Substitutions in a nanobody directed at an iclR-type helix-turn-helix domain

The starting design is a 120-residue nanobody (VHH) modelled against an HTH iclR-type domain-containing protein from Thermoproteota; the target sequence may represent a single domain. All structures and outcomes described here are computed predictions, and none has been checked by experiment.

Target: MVCAKSQVLDEKGIKILKALAEFTEPATCKQISEKSGVPVKSVIGKMRALVRAGYVERPEKGKYIITDKGKEAIKK

Starting design: QVQLVESGGGLVQAGGSLRLSCAASGSSFPDYFMGWYRQAPGKQREVVATSYKKASAKYADSVKGRFTISRDNDKNTVDLQMNNLKPEDTADYYCRAWQYGRDDSTNDYWGQGTQVTVSS

Predicted structure:
């Protein structure tokens, strides 16, 4: 059985979370795109799932921050 | 319909400490983002510290290591412990509580402010 969790945390999802972890303030999808190297349309497309899964939260319209769950997900 | 009341401001010597408290009434706050902001005369209001719901607290660079935000959801309070105060910390300090509703609407509440003056 393939876990749907792995689809949310694909290569792009991990790049987005790693980029978010470097911001000290909530960041826009454009800022995340620039730091992660993921195209802005892909960042926008992944963000709803990342928020729904609890890896990211949105404290302001269009601005995002990594959660503690998200930080744990990118540790090795 | 939330009311926020700040307390703990006053006059303090440089190097001293103050603890600000923000009491919320009318609603339980586990679903709210909470924060402390400040505004010095002639300056724009700036964020000092933010207490998120699922993320670690964040601080302005100018206060990192000196200020600590803490939340008590049982008492519906958010406090700001301010250590090693400097004259540039002089400002009106405001508590904020905000959230997004299910339809992406927002509730956004501000307190009346409490004055902090740090003398040299």
């Amino acid at each position: 059985m393939v876990c749907a969790k792995s689809q949310v945390l694909d290569e792009k999802g991990i790049k987005i979370l790693k980029a978010l972890a470097e911001f000290t303030e909530p960041a826009t999808c454009k800022q995340i795109s620039e730091k992660s190297g993921v195209p802005v349309k892909s960042v926008i497309g992944k963000m709803r799932a990342l928020v729904r899964a609890g890896y990211v939260e949105r404290p302001e319209k269009g601005k995002y921050i990594i959660t503690d769950k998200g930080k744990e997900a990118i540790k090795k | 319909q939330v009311q926020l009341v700040e307390s703990g401001g006053g006059l303090v010597q440089a190097g001293g400490s103050l603890r600000l408290s923000c009491a919320a009434s009318g609603s339980s706050f586990p679903d709210y983002f909470m924060g402390w902001y400040r505004q010095a005369p002639g300056k724009q209001r700036e964020v000092v510290a933010t207490s998120y719901k699922k993320a670690s607290a964040k601080y302005a660079d100018s206060v990192k290591g000196r200020f600590t935000i803490s939340r008590d959801n049982d008492k519906n309070t958010v406090d700001l412990q301010m250590n090693n105060l400097k004259p540039e910390d002089t400002a009106d300090y405001y508590c904020r509580a905000w959230q997004y509703g299910r339809d992406d609407s927002t509730n956004d509440y501000w307190g009346q402010g409490t004055q902090v003056t740090v003398s040299s």

Residues are numbered sequentially along each chain, not by an antibody scheme. The nanobody sits mainly on the target's loop residues from Glu57 to Thr67. In CDR1, Phe33 lies against target Glu57, Arg58 and Pro59. In CDR2, Tyr52 rests on target Pro59 and Ile65, while Lys54, Ala55 and Ser56 make hydrogen bonds to target Glu57 or Asp68, and Lys58 touches target Ile65. In CDR3, Trp98 hydrogen-bonds to the backbone of target Pro59, Tyr100 covers target Pro59 to Lys61, and Asp104 pairs with target Arg58. Each mutant is made from, and compared with, the best design up to that point, called the working design.

1. One would expect the Tyr100Arg mutant to bind the target about as tightly as the working design. In CDR3, arginine lies along target Pro59, Glu60 and Lys61 as tyrosine does, but gives up the hydrogen bond to the Lys61 backbone and brings a positive charge near target Arg58. Binder Arg96 gains a salt bridge with target Glu60, while binder Phe33 loses contact with Arg58. These changes may cancel, and Tyr100 stays.

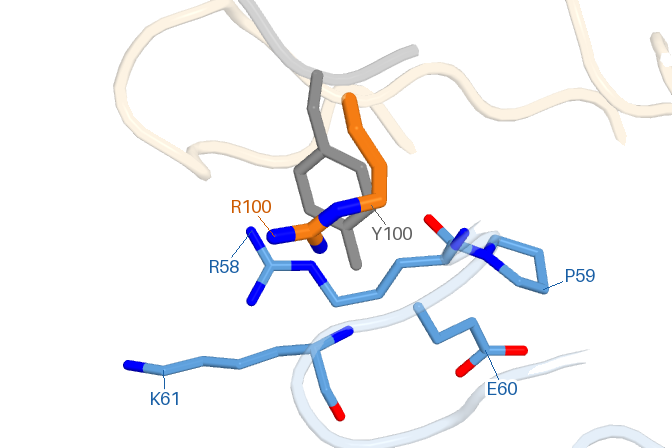
Tyr100Arg beside target Arg58, Pro59, Glu60 and Lys61, with the old side chain in gray, the new one in orange and target residues in blue. The close-ups each come from a single predicted structure, whose polar contacts are dashed; the discussion ignores those that don't recur across predictions.

2. Against the target, the Lys58Gln mutant is predicted to perform on par with the working design. This CDR2 lysine touches target Ile65 but sits near the like charge of target Lys71. Neutral glutamine keeps the Ile65 contact, reaches target Thr24 and hydrogen-bonds to the backbone of target Phe23 and Glu25; binder Ala55 also meets Ile65. The added contacts bring no clear benefit, perhaps because the new hydrogen bonds merely replace bonds to water. The substitution is not kept.

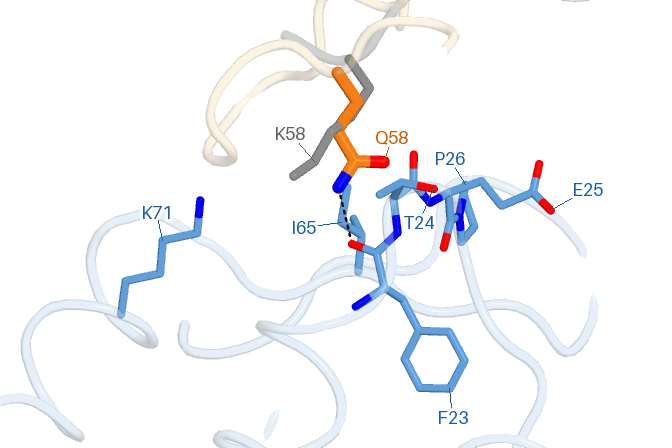
Lys58Gln with target Phe23, Thr24, Glu25, Ile65 and Lys71.

3. Tyr52Lys likely makes the nanobody a much looser binder than the working design. The CDR2 tyrosine lays its ring on target Pro59 and Ile65, whereas the mutant cannot be placed reliably on the target. A flexible, charged chain is presumably a poor replacement for a flat ring on this nonpolar patch. Tyr52 is retained.

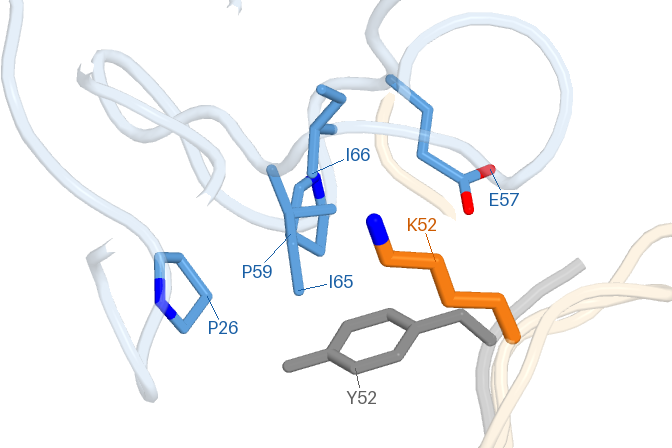
Tyr52Lys, laid onto the earlier design's pose, near target Glu57, Pro59 and Ile65.

4. The Phe33Thr/Ala55Val mutant would be expected to bind more weakly than the working design, and its position on the target is uncertain. Threonine is probably too short to cover target Glu57 to Pro59 as the CDR1 phenylalanine does. Valine adds a branch in CDR2, where the backbone of Ala55 bonds to Glu57, and might crowd that contact. Either could be responsible, and neither is carried forward.

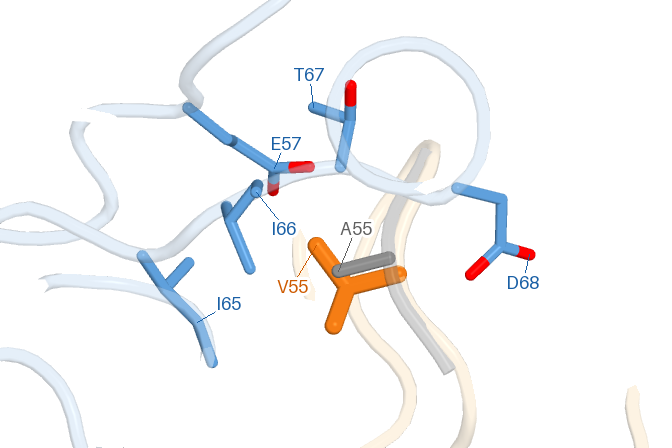
Ala55Val with target Glu57, Ile65, Thr67 and Asp68.

5. The Tyr52Trp/Lys54Glu mutant is predicted to perform far worse against the target than the working design. No dependable binding geometry emerges. Tryptophan keeps an aromatic ring for target Pro59 and Ile65 but needs more room. Lys54 touches target Thr67 and bonds through its backbone to target Glu57 and Asp68, so glutamate there would put a negative charge near acidic residues. This mutant alone cannot apportion the loss, and it is discarded.

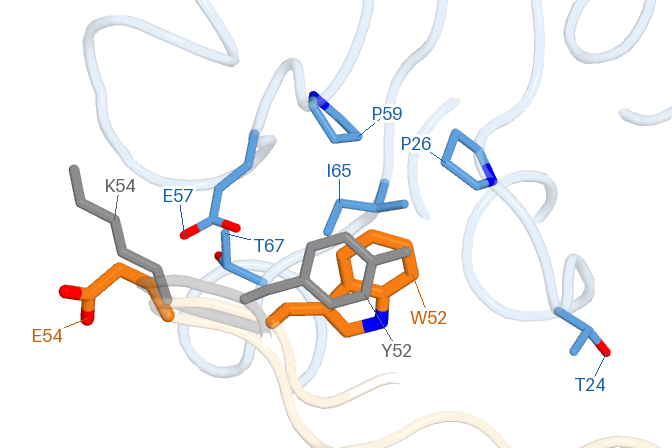
Tyr52Trp and Lys54Glu among target Glu57, Pro59, Ile65 and Thr67.

6. Ser56Glu/Tyr100Arg likely leaves the nanobody neither tighter nor looser than the working design. In CDR2, Ser56 hydrogen-bonds to target Asp68 through both side chain and backbone. Glutamate loses these bonds and faces the like charge of Asp68, but forms a salt bridge with target Lys71, which may compensate. Arg100 repeats the exchanges seen in mutant 1, and binder Ala55 and Lys58 pick up contacts with target Ile65 and Thr24, respectively. The working design is unchanged.

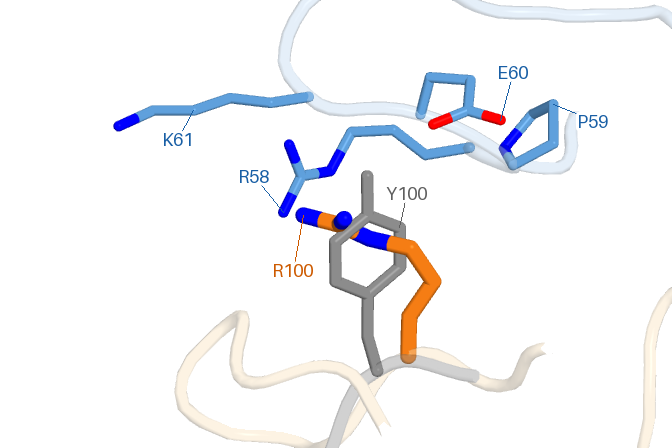
Tyr100Arg of the double mutant, with target Arg58, Pro59, Glu60 and Lys61.

7. One would expect Lys54Glu alone to bind the target more weakly than the working design. Glutamate preserves the backbone bonds to target Glu57 and Asp68 and the contact with target Thr67, and it now lies against Glu57 as well. With no contact lost, repulsion from the acidic surroundings is the plausible cause. The loss is smaller than in mutant 5, suggesting that Trp52 adds a penalty there. Glu54 is not adopted.

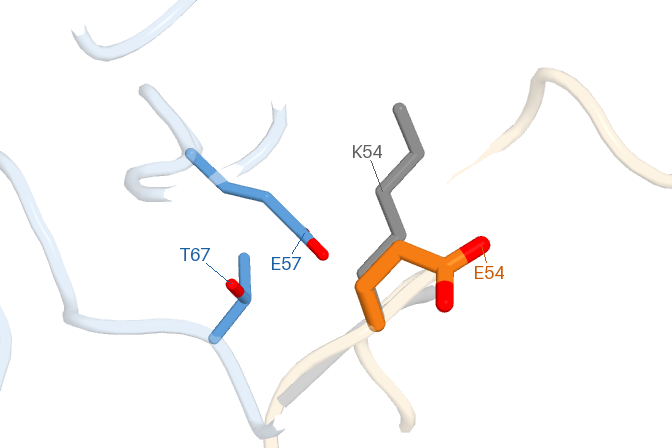
Lys54Glu beside target Glu57 and Thr67.

8. Against the target, the Tyr52Arg/Lys54Tyr mutant is computed to perform far worse than the working design, and it adopts no well-defined pose. Arginine replaces the ring on target Pro59 and Ile65 with a charged chain, as lysine does in mutant 3, and that could suffice to explain the result. The effect of a bulky tyrosine next to target Thr67 therefore remains unknown. Both substitutions are dropped.

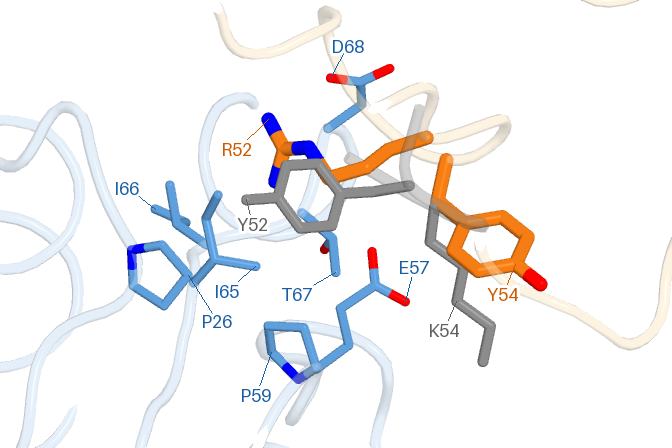
Tyr52Arg and Lys54Tyr, laid onto the earlier design's pose, near target Glu57, Pro59, Ile65 and Thr67.

9. Ser56Pro/Tyr100Arg likely gives a looser binder than the working design. Proline has neither a hydroxyl nor a backbone NH to offer target Asp68, and it only grazes that residue and target Lys71. Arg100 now lies against the like-charged target Arg58, leaving the Pro59 to Lys61 stretch. Since Tyr100Arg alone makes little difference, proline is the probable cause. The pair is set aside.

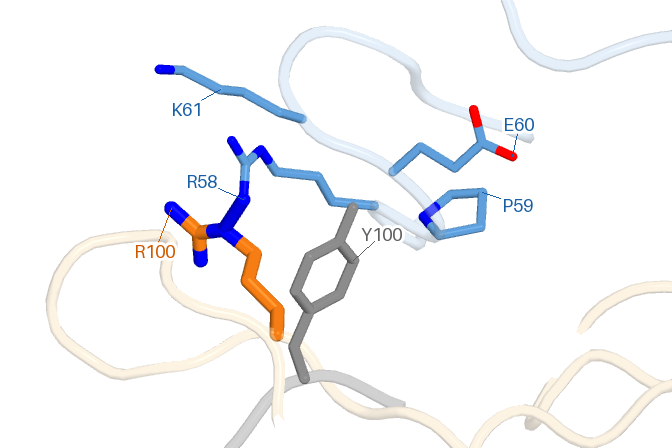
Tyr100Arg, from the mutant that also carries Ser56Pro, with target Arg58 to Lys61.

10. The Lys54Asn mutant is expected to bind much more weakly than the working design, with no trustworthy placement on the target. Asparagine could in principle keep the backbone bonds to target Glu57 and Asp68, so the former contacts do not account for so large a loss. Its short, polar side chain may lack the hydrocarbon needed to lie on target Thr67, or may favor another CDR2 conformation. It is not retained.

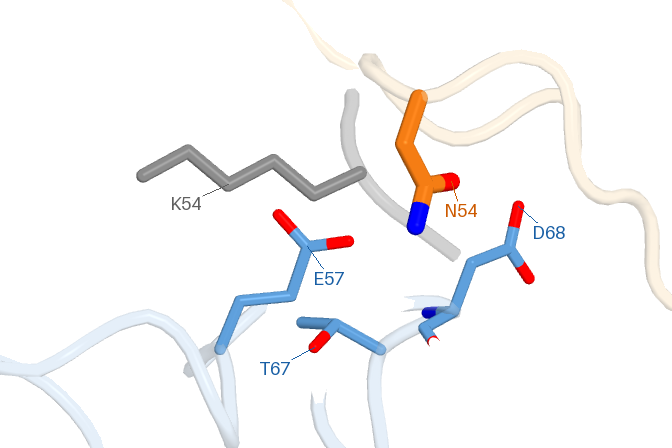
Lys54Asn, laid onto the earlier design's pose, with target Glu57, Thr67 and Asp68.

11. The Ser56Leu mutant is predicted to perform worse against the target than the working design. How it would sit is unresolved. Leucine removes the hydroxyl that bonds to target Asp68 and, unlike Glu56 in mutant 6, offers no polar interaction in exchange. A hydrophobic group probably suits the charged Asp68 and Lys71 surface poorly, and serine stays.

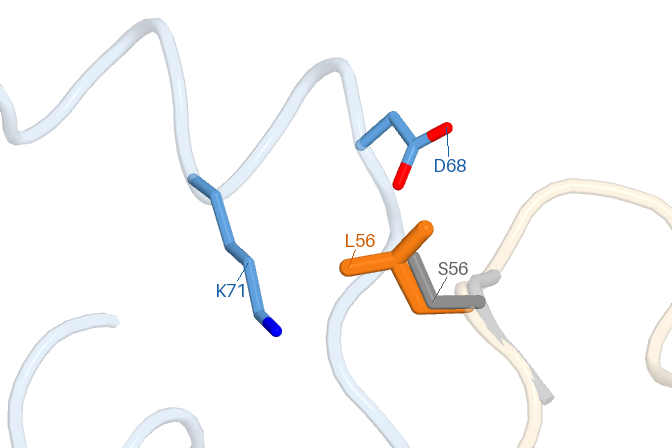
Ser56Leu next to target Asp68 and Lys71.

12. Lys58Val/Asp104Asn likely makes the nanobody a tighter binder than the working design. Valine removes the positive charge near target Lys71 and rests on target Thr24 and Glu25, while binder Ala55 takes up contact with target Ile65. In CDR3, asparagine turns the salt bridge with target Arg58 into a neutral hydrogen bond; binder Tyr100 also bonds to Arg58, and binder Phe33 loses touch with it. Charge removal at position 58 alone seems insufficient, given mutant 2, but the contributions of valine and asparagine cannot be separated. This mutant becomes the working design.

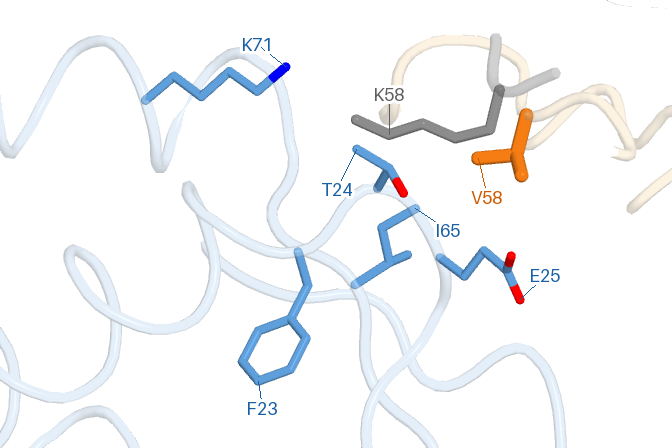
Lys58Val with target Thr24, Glu25, Ile65 and Lys71.

13. One would expect the Lys54Leu/Arg102Glu mutant to bind more tightly than the new working design. In CDR3, Arg102 lies near the like charge of target Arg48, whereas glutamate forms salt bridges with target Arg48 and Arg52, both helical residues. Leucine keeps the lysine's backbone bonds and its packing against target Glu57 and Thr67, and the backbone of binder Lys53 gains a bond to Glu57. Turning repulsion into attraction is an appealing explanation, although neither substitution is tested alone. Both are carried forward.

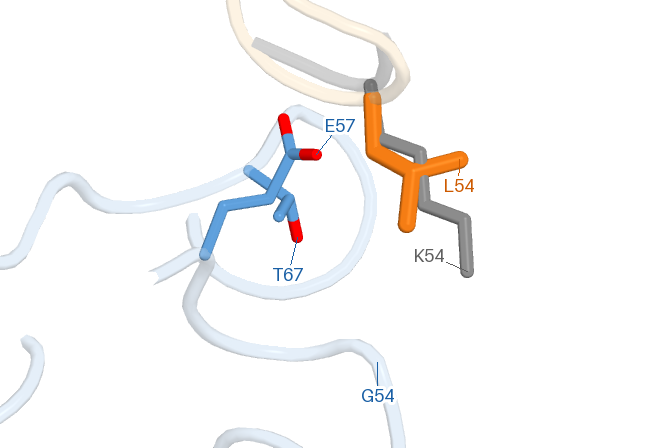
Lys54Leu beside target Gly54, Glu57 and Thr67.

14. Against the target, the Phe33Tyr/Ser56His mutant is predicted to perform worse than the working design. Tyrosine stays on target Pro59 but exchanges packing on target Glu57 for a hydrogen bond. Histidine, like serine, bonds to target Asp68, and also presses against it. The contacts show no obvious defect; either larger side chain might strain the fit. Neither is kept.

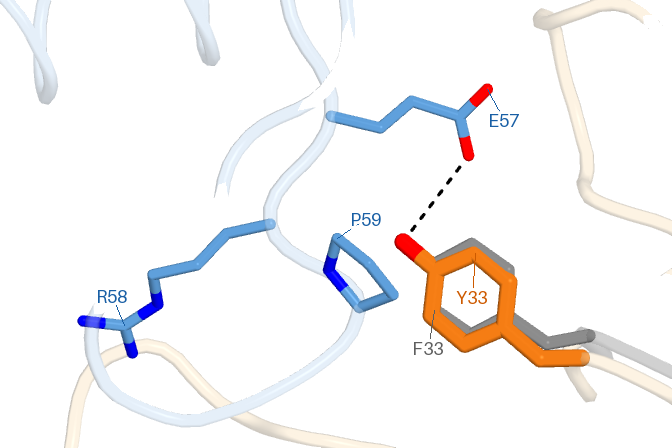
Phe33Tyr with target Glu57, Arg58 and Pro59.

15. Tyr100Ile likely yields a tighter binder than the working design. Isoleucine keeps contact with target Arg58, Glu60 and Lys61, but gives up target Pro59 and the bond to the Lys61 backbone. Binder Asn104 now reaches Lys61, while binder Val58 leaves target Thr24. The contacts alone do not explain the gain. A compact, uncharged side chain may fit the hydrocarbon parts of these target residues better than tyrosine or arginine does. Ile100 joins the working design.

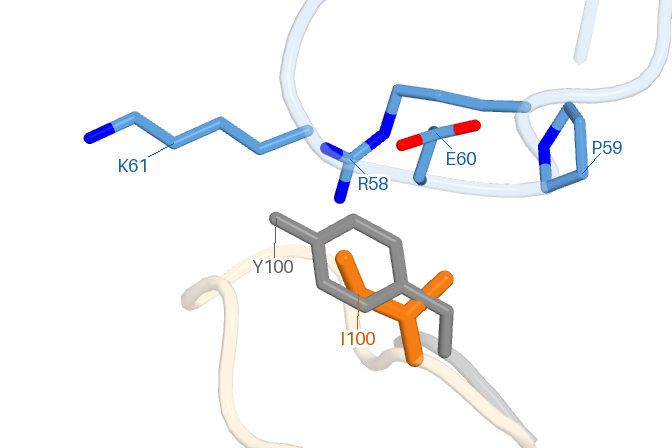
Tyr100Ile against target Arg58, Pro59, Glu60 and Lys61.

16. The Ser56Gly/Asn104His mutant would be expected to bind far more weakly than the working design. Glycine loses the hydrogen bond to target Asp68 and makes no lasting contact. Histidine keeps the bond to target Arg58 and the contact with target Lys61, and also leans on Arg58. Meanwhile binder Ile100 loses both of those residues, and binder Glu102 loses its salt bridge with target Arg52. A loosened CDR2 and a displaced CDR3 may both contribute, and the mutant is discarded.

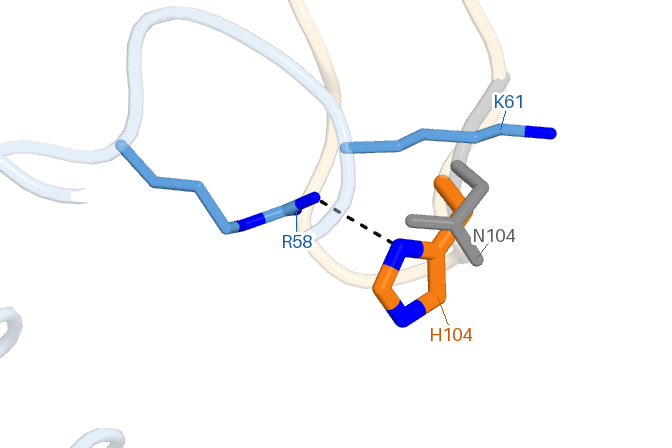
Asn104His beside target Arg58 and Lys61.

17. The Phe33Trp mutant is computed to perform worse against the target than the working design. Tryptophan still covers target Arg58 and Pro59 but, like Tyr33 in mutant 14, hydrogen-bonds to target Glu57 instead of packing on it. Binder Ile100 loses contact with Arg58, although binder Val58 regains target Thr24. The larger ring may disturb neighboring packing by more than its hydrogen bond repays. Phe33 remains.

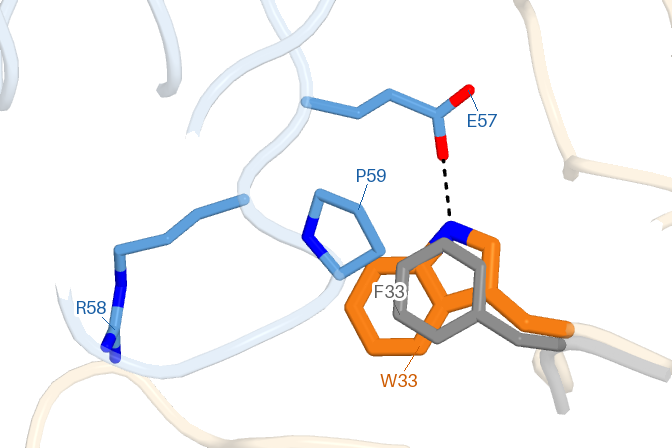
Phe33Trp with target Glu57, Arg58 and Pro59.

The best design overall is mutant 15, which carries Lys54Leu/Lys58Val/Tyr100Ile/Arg102Glu/Asp104Asn. It is predicted to bind far better than the starting design, with a confidently modelled interface.

Final design: QVQLVESGGGLVQAGGSLRLSCAASGSSFPDYFMGWYRQAPGKQREVVATSYKLASAVYADSVKGRFTISRDNDKNTVDLQMNNLKPEDTADYYCRAWQIGEDNSTNDYWGQGTQVTVSS

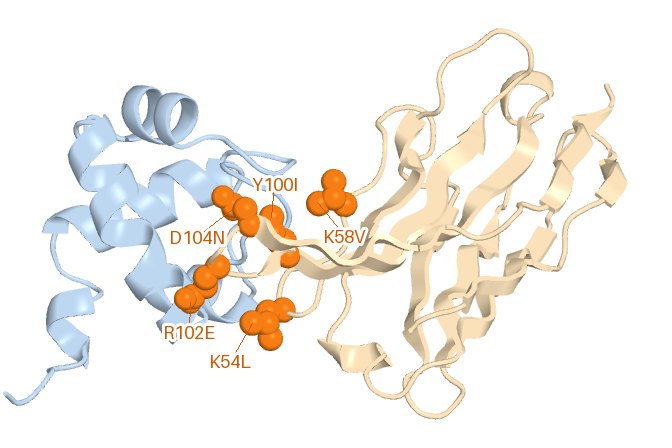
The final complex, with the target in pale blue, the binder in pale orange and side chains that differ from the start as orange spheres.

The predictions favor a binder that covers target Pro59 and its neighbors with aromatic rings of moderate size: Phe33 over Glu57 to Pro59, and Tyr52 on Pro26, Pro59 and Ile65. Every mutant that alters either ring fares worse. Around them, the backbone of binder residues 53 to 55 bonds to target Glu57, and that of residue 54 also to target Asp68. Position 54 accommodates the hydrocarbon of leucine or lysine, and position 56 is best left as serine bonded to Asp68, although glutamate paired with target Lys71 appears tolerable. Binder Trp98 and Gly101, never varied, add hydrogen bonds to target Pro59 and Arg58, respectively.

On the basic surface formed by target Arg48, Arg52, Arg58 and Lys61, the modelled preference is for compact, nonpolar isoleucine at binder position 100, acidic glutamate at 102 and neutral asparagine at 104. Valine suits binder position 58, beside target Glu25. Of the retained substitutions, only Ile100 is supported in isolation. The predictions disfavor positively charged chains at binder position 52, a larger ring at 33, glutamate or asparagine at 54, and residues at 56 that abandon Asp68 without gaining another polar partner.